# Redesigning a minibinder for a bacterial YbjN domain-containing protein

The target is a bacterial YbjN domain-containing protein.

Target sequence: MTKAKKFAVPGIRQISGGKDPLRLVKDFIIRMGFDPDRCQREVTLDNARWMVPTGEDEELEVLLEGLRTKTETTIYMGVNIVTVPIRGAYDLLAAALEIADGLIGIKVSLVGHYLVLSASLGAADISVDDIEYHYKLIVAQRSWFRDALADELGWDELNIS

Starting binder: MKRARKKSKQMHKLLSYAKDNGLMDPDAVEEAEDILDELDDVIDNPKDEKEARKRIFELQREFLHVFLRNAADLPVPIFLAIFNSN

Structure prediction before any mutation:
């Protein structure tokens, strides 16, 4: 007995694993107890974006990229850690890079004037559980990163806005 | 160390919830408890404040690694409610 295996048609994006990336993100948001339509922001043919609550009026960005144009859609999940000030930027960035060495499964980057804590995942072989896992990683480590940063710099408050 | 105590209380609440609801294997609970015991000792008995804060961040991440790998079934709303608690 021979299993028939379907091959991707050249030039057409295929979603390995049989799951629609849009449905994965929506199912994740539902499992969190939120309404995906209320979290949804921009939707284009190639990208989809949501803002998902993390508590205390802060939100996590979920961005699907390459829905049509890439061989594999990516899922980006990210939060702002702090706004980088004009004064003390070098000291803040140096401390942040030292602290970032200890992060688990996520990265820190400079995006505009923000330090951002994020993960990027290929959508082909992941589940809602994988998305939840990274959400928990980001939310917990954002809080602890802020503590570590404030302590390293000796600052009473960080600019979170 | 006020921030660190608050975070330690939240981590203890997370672990207690997982333990009480059978979400974690007993060996994983023991490992997580050992991490939190060391964390609390560092918070209470720092030898050098800078080294203590560095160790606190390490232990927090070690706890997170053990907890999330072993309590994957913890609902996100419960995680957020406890993690954002006072």

All structures and changes in binding described here are computed predictions, not measurements.

## 1. Positions 50, 60 and 83

Binder Lys50 grazes target Glu152, Gln60 rests on target Trp144, and Phe83 covers target Val139, Ala140, Ser143 and Trp144. Might a variant with Lys50 to Arg, Gln60 to Met and Phe83 to Val be expected to bind more poorly?

No; binding should be similar, so the starting design remains the parent. Arg50 and Met60 keep the old contacts, while Val83 only brushes target Val139, suggesting that the aromatic ring is dispensable.

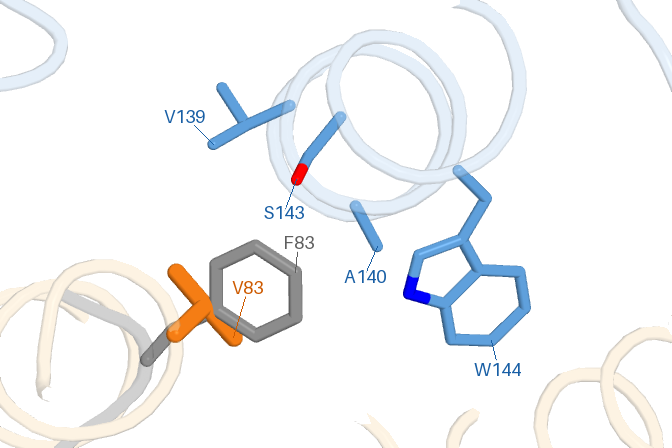
Phe83 to Val near target Val139 and Trp144, with the old side chain gray, the new one orange and target residues blue. Dashes in these pictures mark polar contacts in a single prediction; the text counts only contacts that most of the models share.

## 2. Positions 7 and 57

Binder Lys7 meets target Ser143, Trp144 and Asp147, while Phe57 lies against target Ile99 and Trp144. Is Lys7 to Arg with Phe57 to His predicted to harm or help the complex?

It should help, and this variant becomes the parent. Arg7 keeps the salt bridge to target Asp147, and His57 hydrogen-bonds to target Asp151. A polar ring may suit this acidic neighborhood, though either replacement could be responsible.

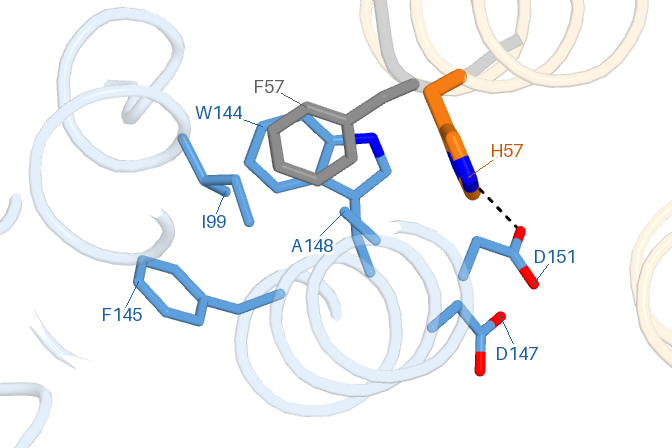
Phe57 to His among target Ile99, Trp144 and Asp151.

## 3. Positions 7, 53 and 75

Binder Arg7 and Arg53 form salt bridges with target Asp147 and Asp151 respectively; Pro75 has no lasting contact. Do Arg7 to Tyr, Arg53 to Lys and Pro75 to Asp weaken predicted binding?

Yes, greatly, and the parent stays. Lys53 preserves its salt bridge, but Tyr7 merely rests on target Ser143, making the lost charge pair a likely cause.

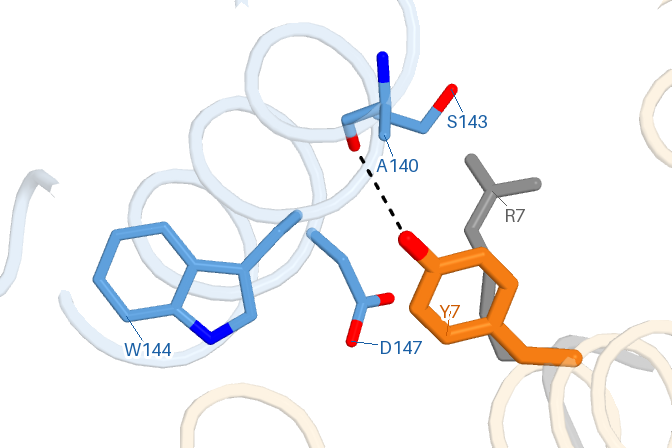
Arg7 to Tyr beside target Ser143 and Asp147.

## 4. Positions 61, 64 and 72

Binder Arg61 reaches target Gly102, Ile104 and Trp144, Leu64 touches target Ala140, and Ala72's backbone hydrogen-bonds to target Lys136. Weaker or stronger: the binder with Arg61 to Gln, Leu64 to Val and Ala72 to Pro?

Stronger, by prediction, and all three carry forward. Gln61 hydrogen-bonds to target Gln141, Val64 nestles against target Leu137 and Trp144, and Pro72 makes only glancing contact. The shorter side chains at 61 and 64 may fit this target helix better.

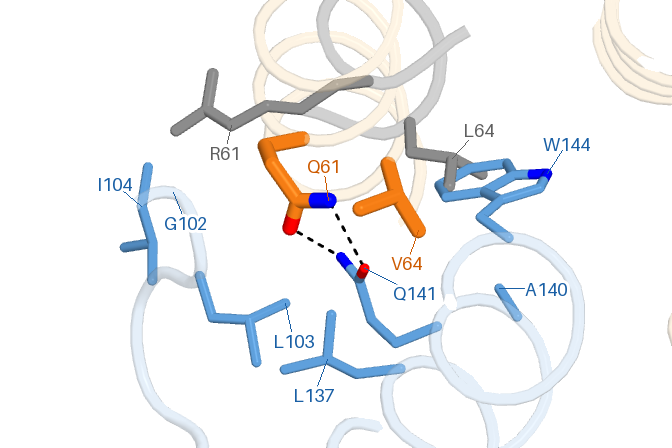
Arg61 to Gln and Leu64 to Val near target Leu137, Gln141 and Trp144.

## 5. Positions 84 and 86

Binder Asn84 contacts target Glu56 and the backbone of Thr54; binder Asn86 has no steady partner. Will the target be bound less tightly after Asn84 to Lys and Asn86 to Lys?

No, predicted binding is about equal, and the parent is kept. Lys84 only skims target Glu56 and Lys86 remains unengaged, so the added charges seem to contribute little.

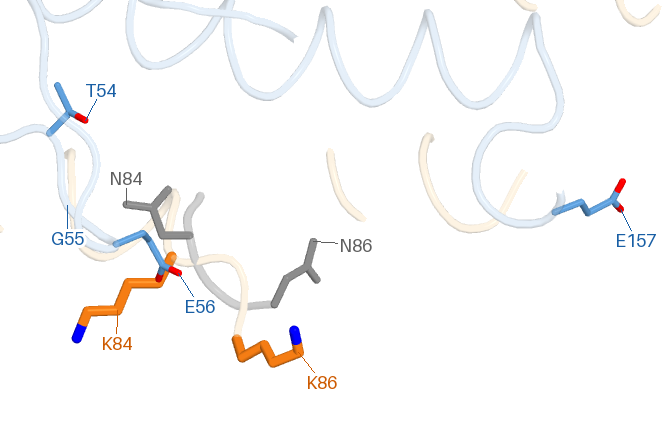
Asn84 to Lys and Asn86 to Lys near target Thr54 and Glu56.

## 6. Positions 61 and 69

Binder Gln61 hydrogen-bonds to target Gln141, and Arg69 brushes target Tyr133. Is Gln61 to Gly with Arg69 to Pro bad news for binding?

Yes, the prediction is poorer, and neither is kept. Pro69 leans on target Tyr133, but Gly61 loses the hydrogen bond. Glycine and proline also tend to destabilize helices, which may add to the cost.

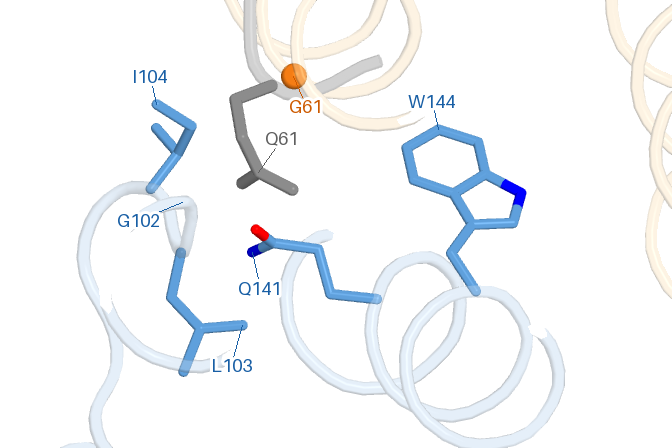
Gln61 to Gly near target Ile104, Gln141 and Trp144.

## 7. Positions 3, 68 and 80

Binder Arg3 pairs with target Asp151, Leu68 sits on target Tyr133, Lys136 and Leu137, and Leu80 meets target Thr54 and Tyr135. Might Arg3 to Gln, Leu68 to Phe and Leu80 to Tyr give poorer binding?

Yes, poorer binding is expected, so the parent stands. Gln3 loses the salt bridge, and the binder shifts, with Phe68 reaching target Ala140 and Tyr80 reaching target Met32 and Phe34. The larger rings may push it out of place.

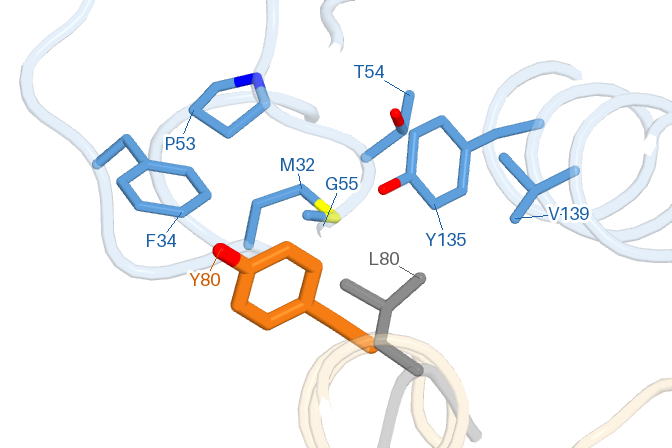
Leu80 to Tyr among target Met32, Phe34 and Thr54.

## 8. Positions 51 and 83

Binder Glu51 has no steady target contact, while Phe83 touches target Ala140 and Trp144. Is Glu51 to Ala with Phe83 to Leu harmful or helpful?

Helpful, according to the prediction, and this is the new parent. Leu83 keeps only target Ala140, and Ala51 remains unengaged. The contacts do not explain the gain.

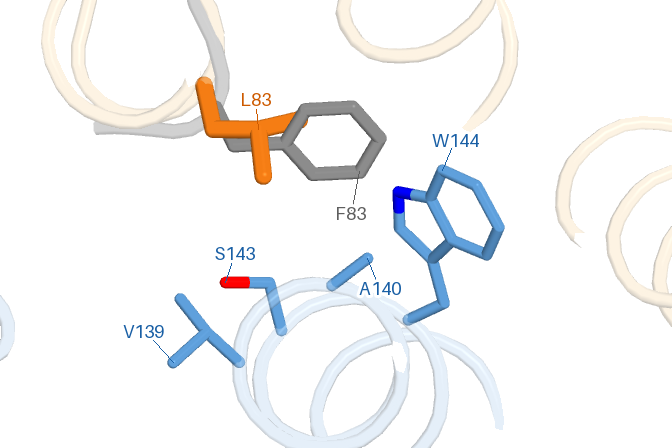
Phe83 to Leu beside target Ala140 and Trp144.

## 9. Positions 61 and 68

Binder Gln61 contacts target Leu103 and Gln141, and Leu68 covers target Tyr133, Lys136 and Leu137. Do Gln61 to Arg and Leu68 to Lys weaken modelled binding?

Yes, severely, and both are dropped. The variant cannot be placed reliably, so its contacts are unknown. Plausibly, Lys68 brings an unwelcome positive charge into a greasy patch beside target Lys136.

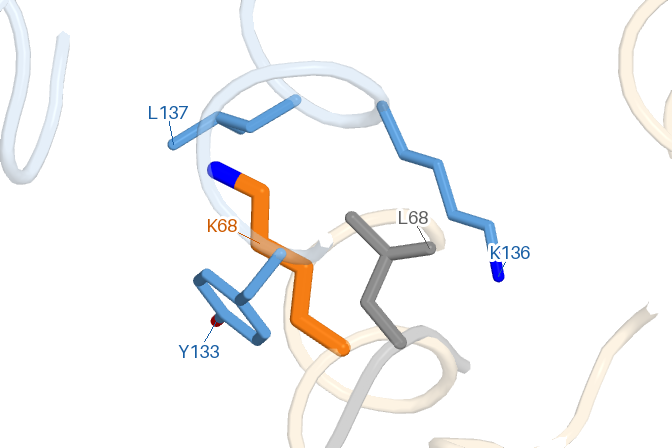
Leu68 to Lys, overlaid on the parent's pose, near target Tyr133, Lys136 and Leu137.

## 10. Positions 11 and 61

Binder Met11 rests on target Trp144, and Gln61 hydrogen-bonds to target Gln141. Weaker or stronger: the binder with Met11 to Tyr and Gln61 to Arg?

Weaker, the prediction says, leaving the parent unchanged. Tyr11 hardly reaches target Trp144, while Arg61 lies on target Gly102 and Trp144 without that hydrogen bond. Either loss could matter.

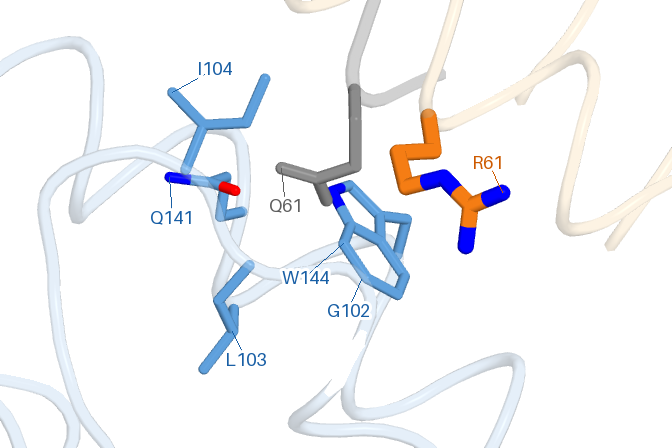
Gln61 to Arg near target Gly102, Gln141 and Trp144.

## 11. Positions 53, 60 and 84

Binder Arg53 now pairs with target Glu152, Gln60 touches target Trp144, and Asn84 touches target Glu56. Will the target be held less tightly after Arg53 to Tyr, Gln60 to Leu and Asn84 to Asp?

Yes, looser binding is predicted, and the parent stays. Leu60 keeps its contact, but Tyr53 forfeits the salt bridge and Asp84 sits near negatively charged target Glu56. Repulsion there probably contributes.

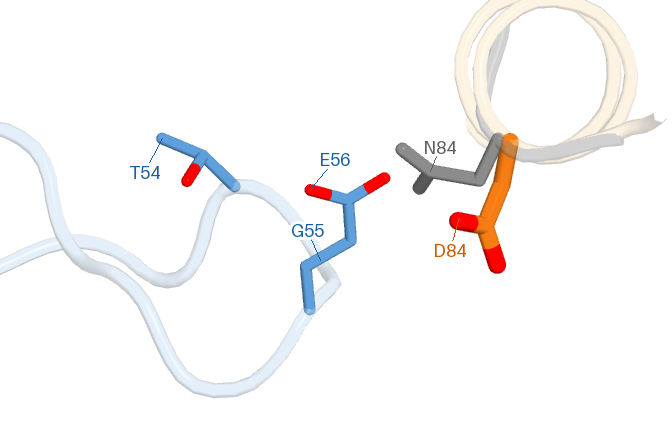
Asn84 to Asp beside target Glu56.

## 12. Positions 68 and 79

Binder Leu68 and Phe79 both press against target Lys136, with Leu68 also covering target Tyr133 and Leu137. Are Leu68 to Met and Phe79 to Arg bad news for binding?

Yes, predicted binding is far worse, and neither carries forward. The binder shifts, Met68 retains only target Lys136, and Arg79 grazes target Arg31 and Met32. The original hydrophobic pair likely helps anchor the binder.

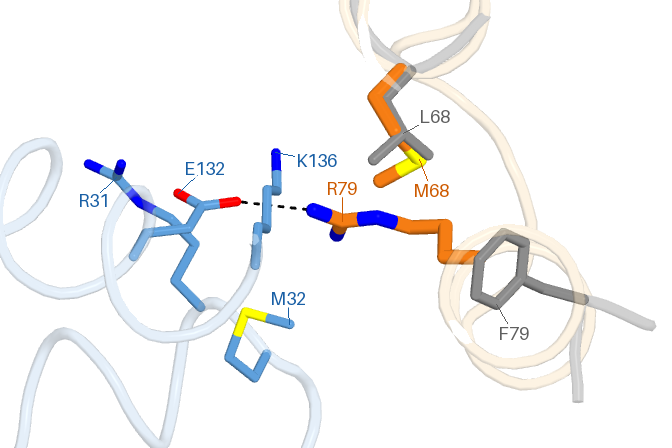
Leu68 to Met and Phe79 to Arg near target Met32 and Lys136, with the parent overlaid on the new pose.

## 13. Positions 53, 60 and 80

Binder Arg53 contacts target Asp151 and Glu152, Gln60 meets target Trp144, and Leu80 meets target Thr54 and Tyr135. Might a variant with Arg53 to Glu, Gln60 to Ile and Leu80 to Phe bind more poorly?

Yes, much poorer binding is expected, so the parent remains. Ile60 and Phe80 keep the same partners, but Glu53 faces both target acids, making charge repulsion the likeliest explanation.

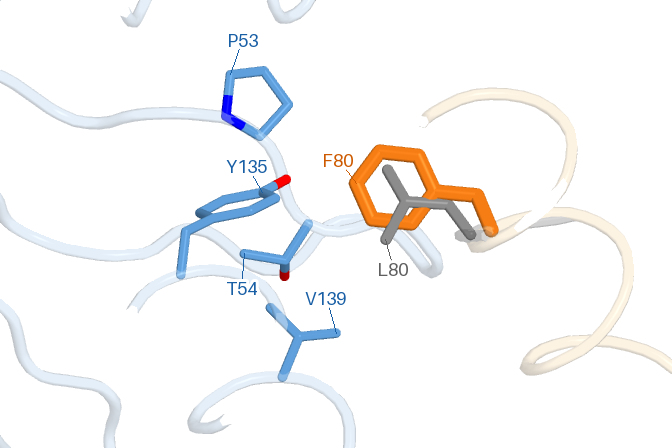
Leu80 to Phe near target Thr54 and Tyr135.

## 14. Positions 53 and 65

Binder Arg53 pairs with target Glu152, while His65 hydrogen-bonds to target Tyr133 and the Ile104 backbone. Is Arg53 to Leu with His65 to Gln harmful or helpful?

Neither; the prediction is roughly neutral, and the parent is retained. Leu53 rests on target Asp151, and Gln65 just brushes target Ile104. The lost salt bridge and hydrogen bonds appear dispensable, or are offset by new contacts from binder His57.

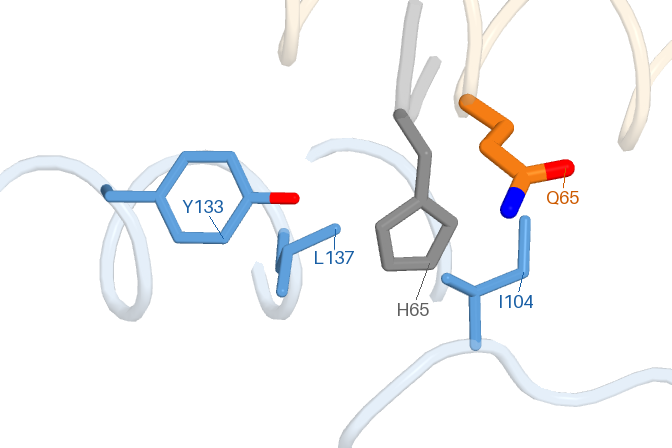
His65 to Gln near target Ile104, Tyr133 and Leu137.

## 15. Positions 61 and 65

Binder Gln61 engages target Leu103 and Gln141, and His65 engages target Ile104, Tyr133 and Leu137. Do Gln61 to Arg and His65 to Phe weaken predicted binding?

Yes, they do, and both are discarded. Arg61 lies on target Gly102 and Trp144, and Phe65 on target Ile104. Since the previous variant tolerates losing His65, suspicion falls on Arg61.

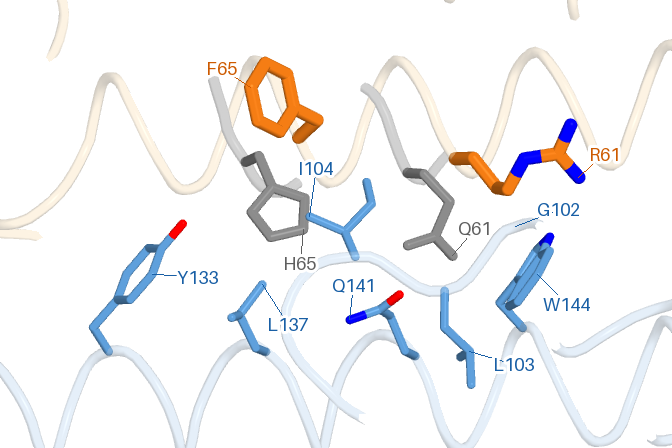
Gln61 to Arg and His65 to Phe near target Ile104, Gln141 and Trp144.

## What the predictions favor

The best design is variant 8, predicted to be far better than the start. It carries Lys7 to Arg, Glu51 to Ala, Phe57 to His, Arg61 to Gln, Leu64 to Val, Ala72 to Pro and Phe83 to Leu.

Final binder: MKRARKRSKQMHKLLSYAKDNGLMDPDAVEEAEDILDELDDVIDNPKDEKAARKRIHELQQEFVHVFLRNAPDLPVPIFLAILNSN

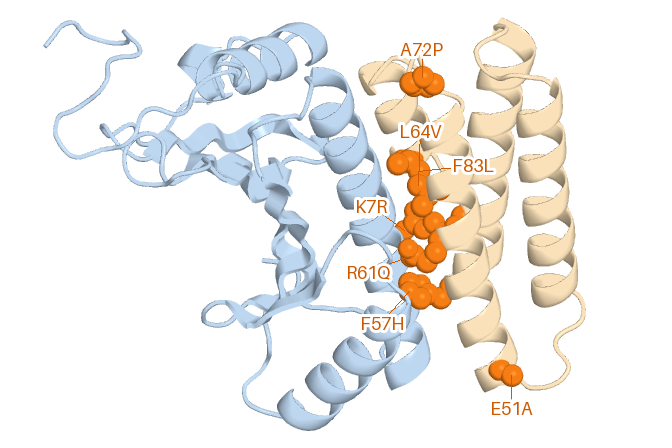
The final complex, with the target pale blue, the binder pale orange and replaced side chains as orange spheres.

Because replacements always come in groups, each position's role is an inference. The predictions favor a hydrophobic center: binder Val64, Leu68 and Phe79 against the target helix running through Tyr133, Lys136, Leu137 and Trp144, with leucine sufficient at binder position 83. Beside it they favor histidine at 57 and glutamine at 61, the latter hydrogen-bonding to target Gln141. Every variant that gives up Gln61 or Leu68 fares worse.

Toward target Asp147 and Asp151, they favor positive side chains at binder positions 3 and 7, while 53 and 65 appear more forgiving. They disfavor acids at binder positions 53 and 84, positive charges at 68 and 79, aromatic rings at 80, and helix breakers at 61 and 69.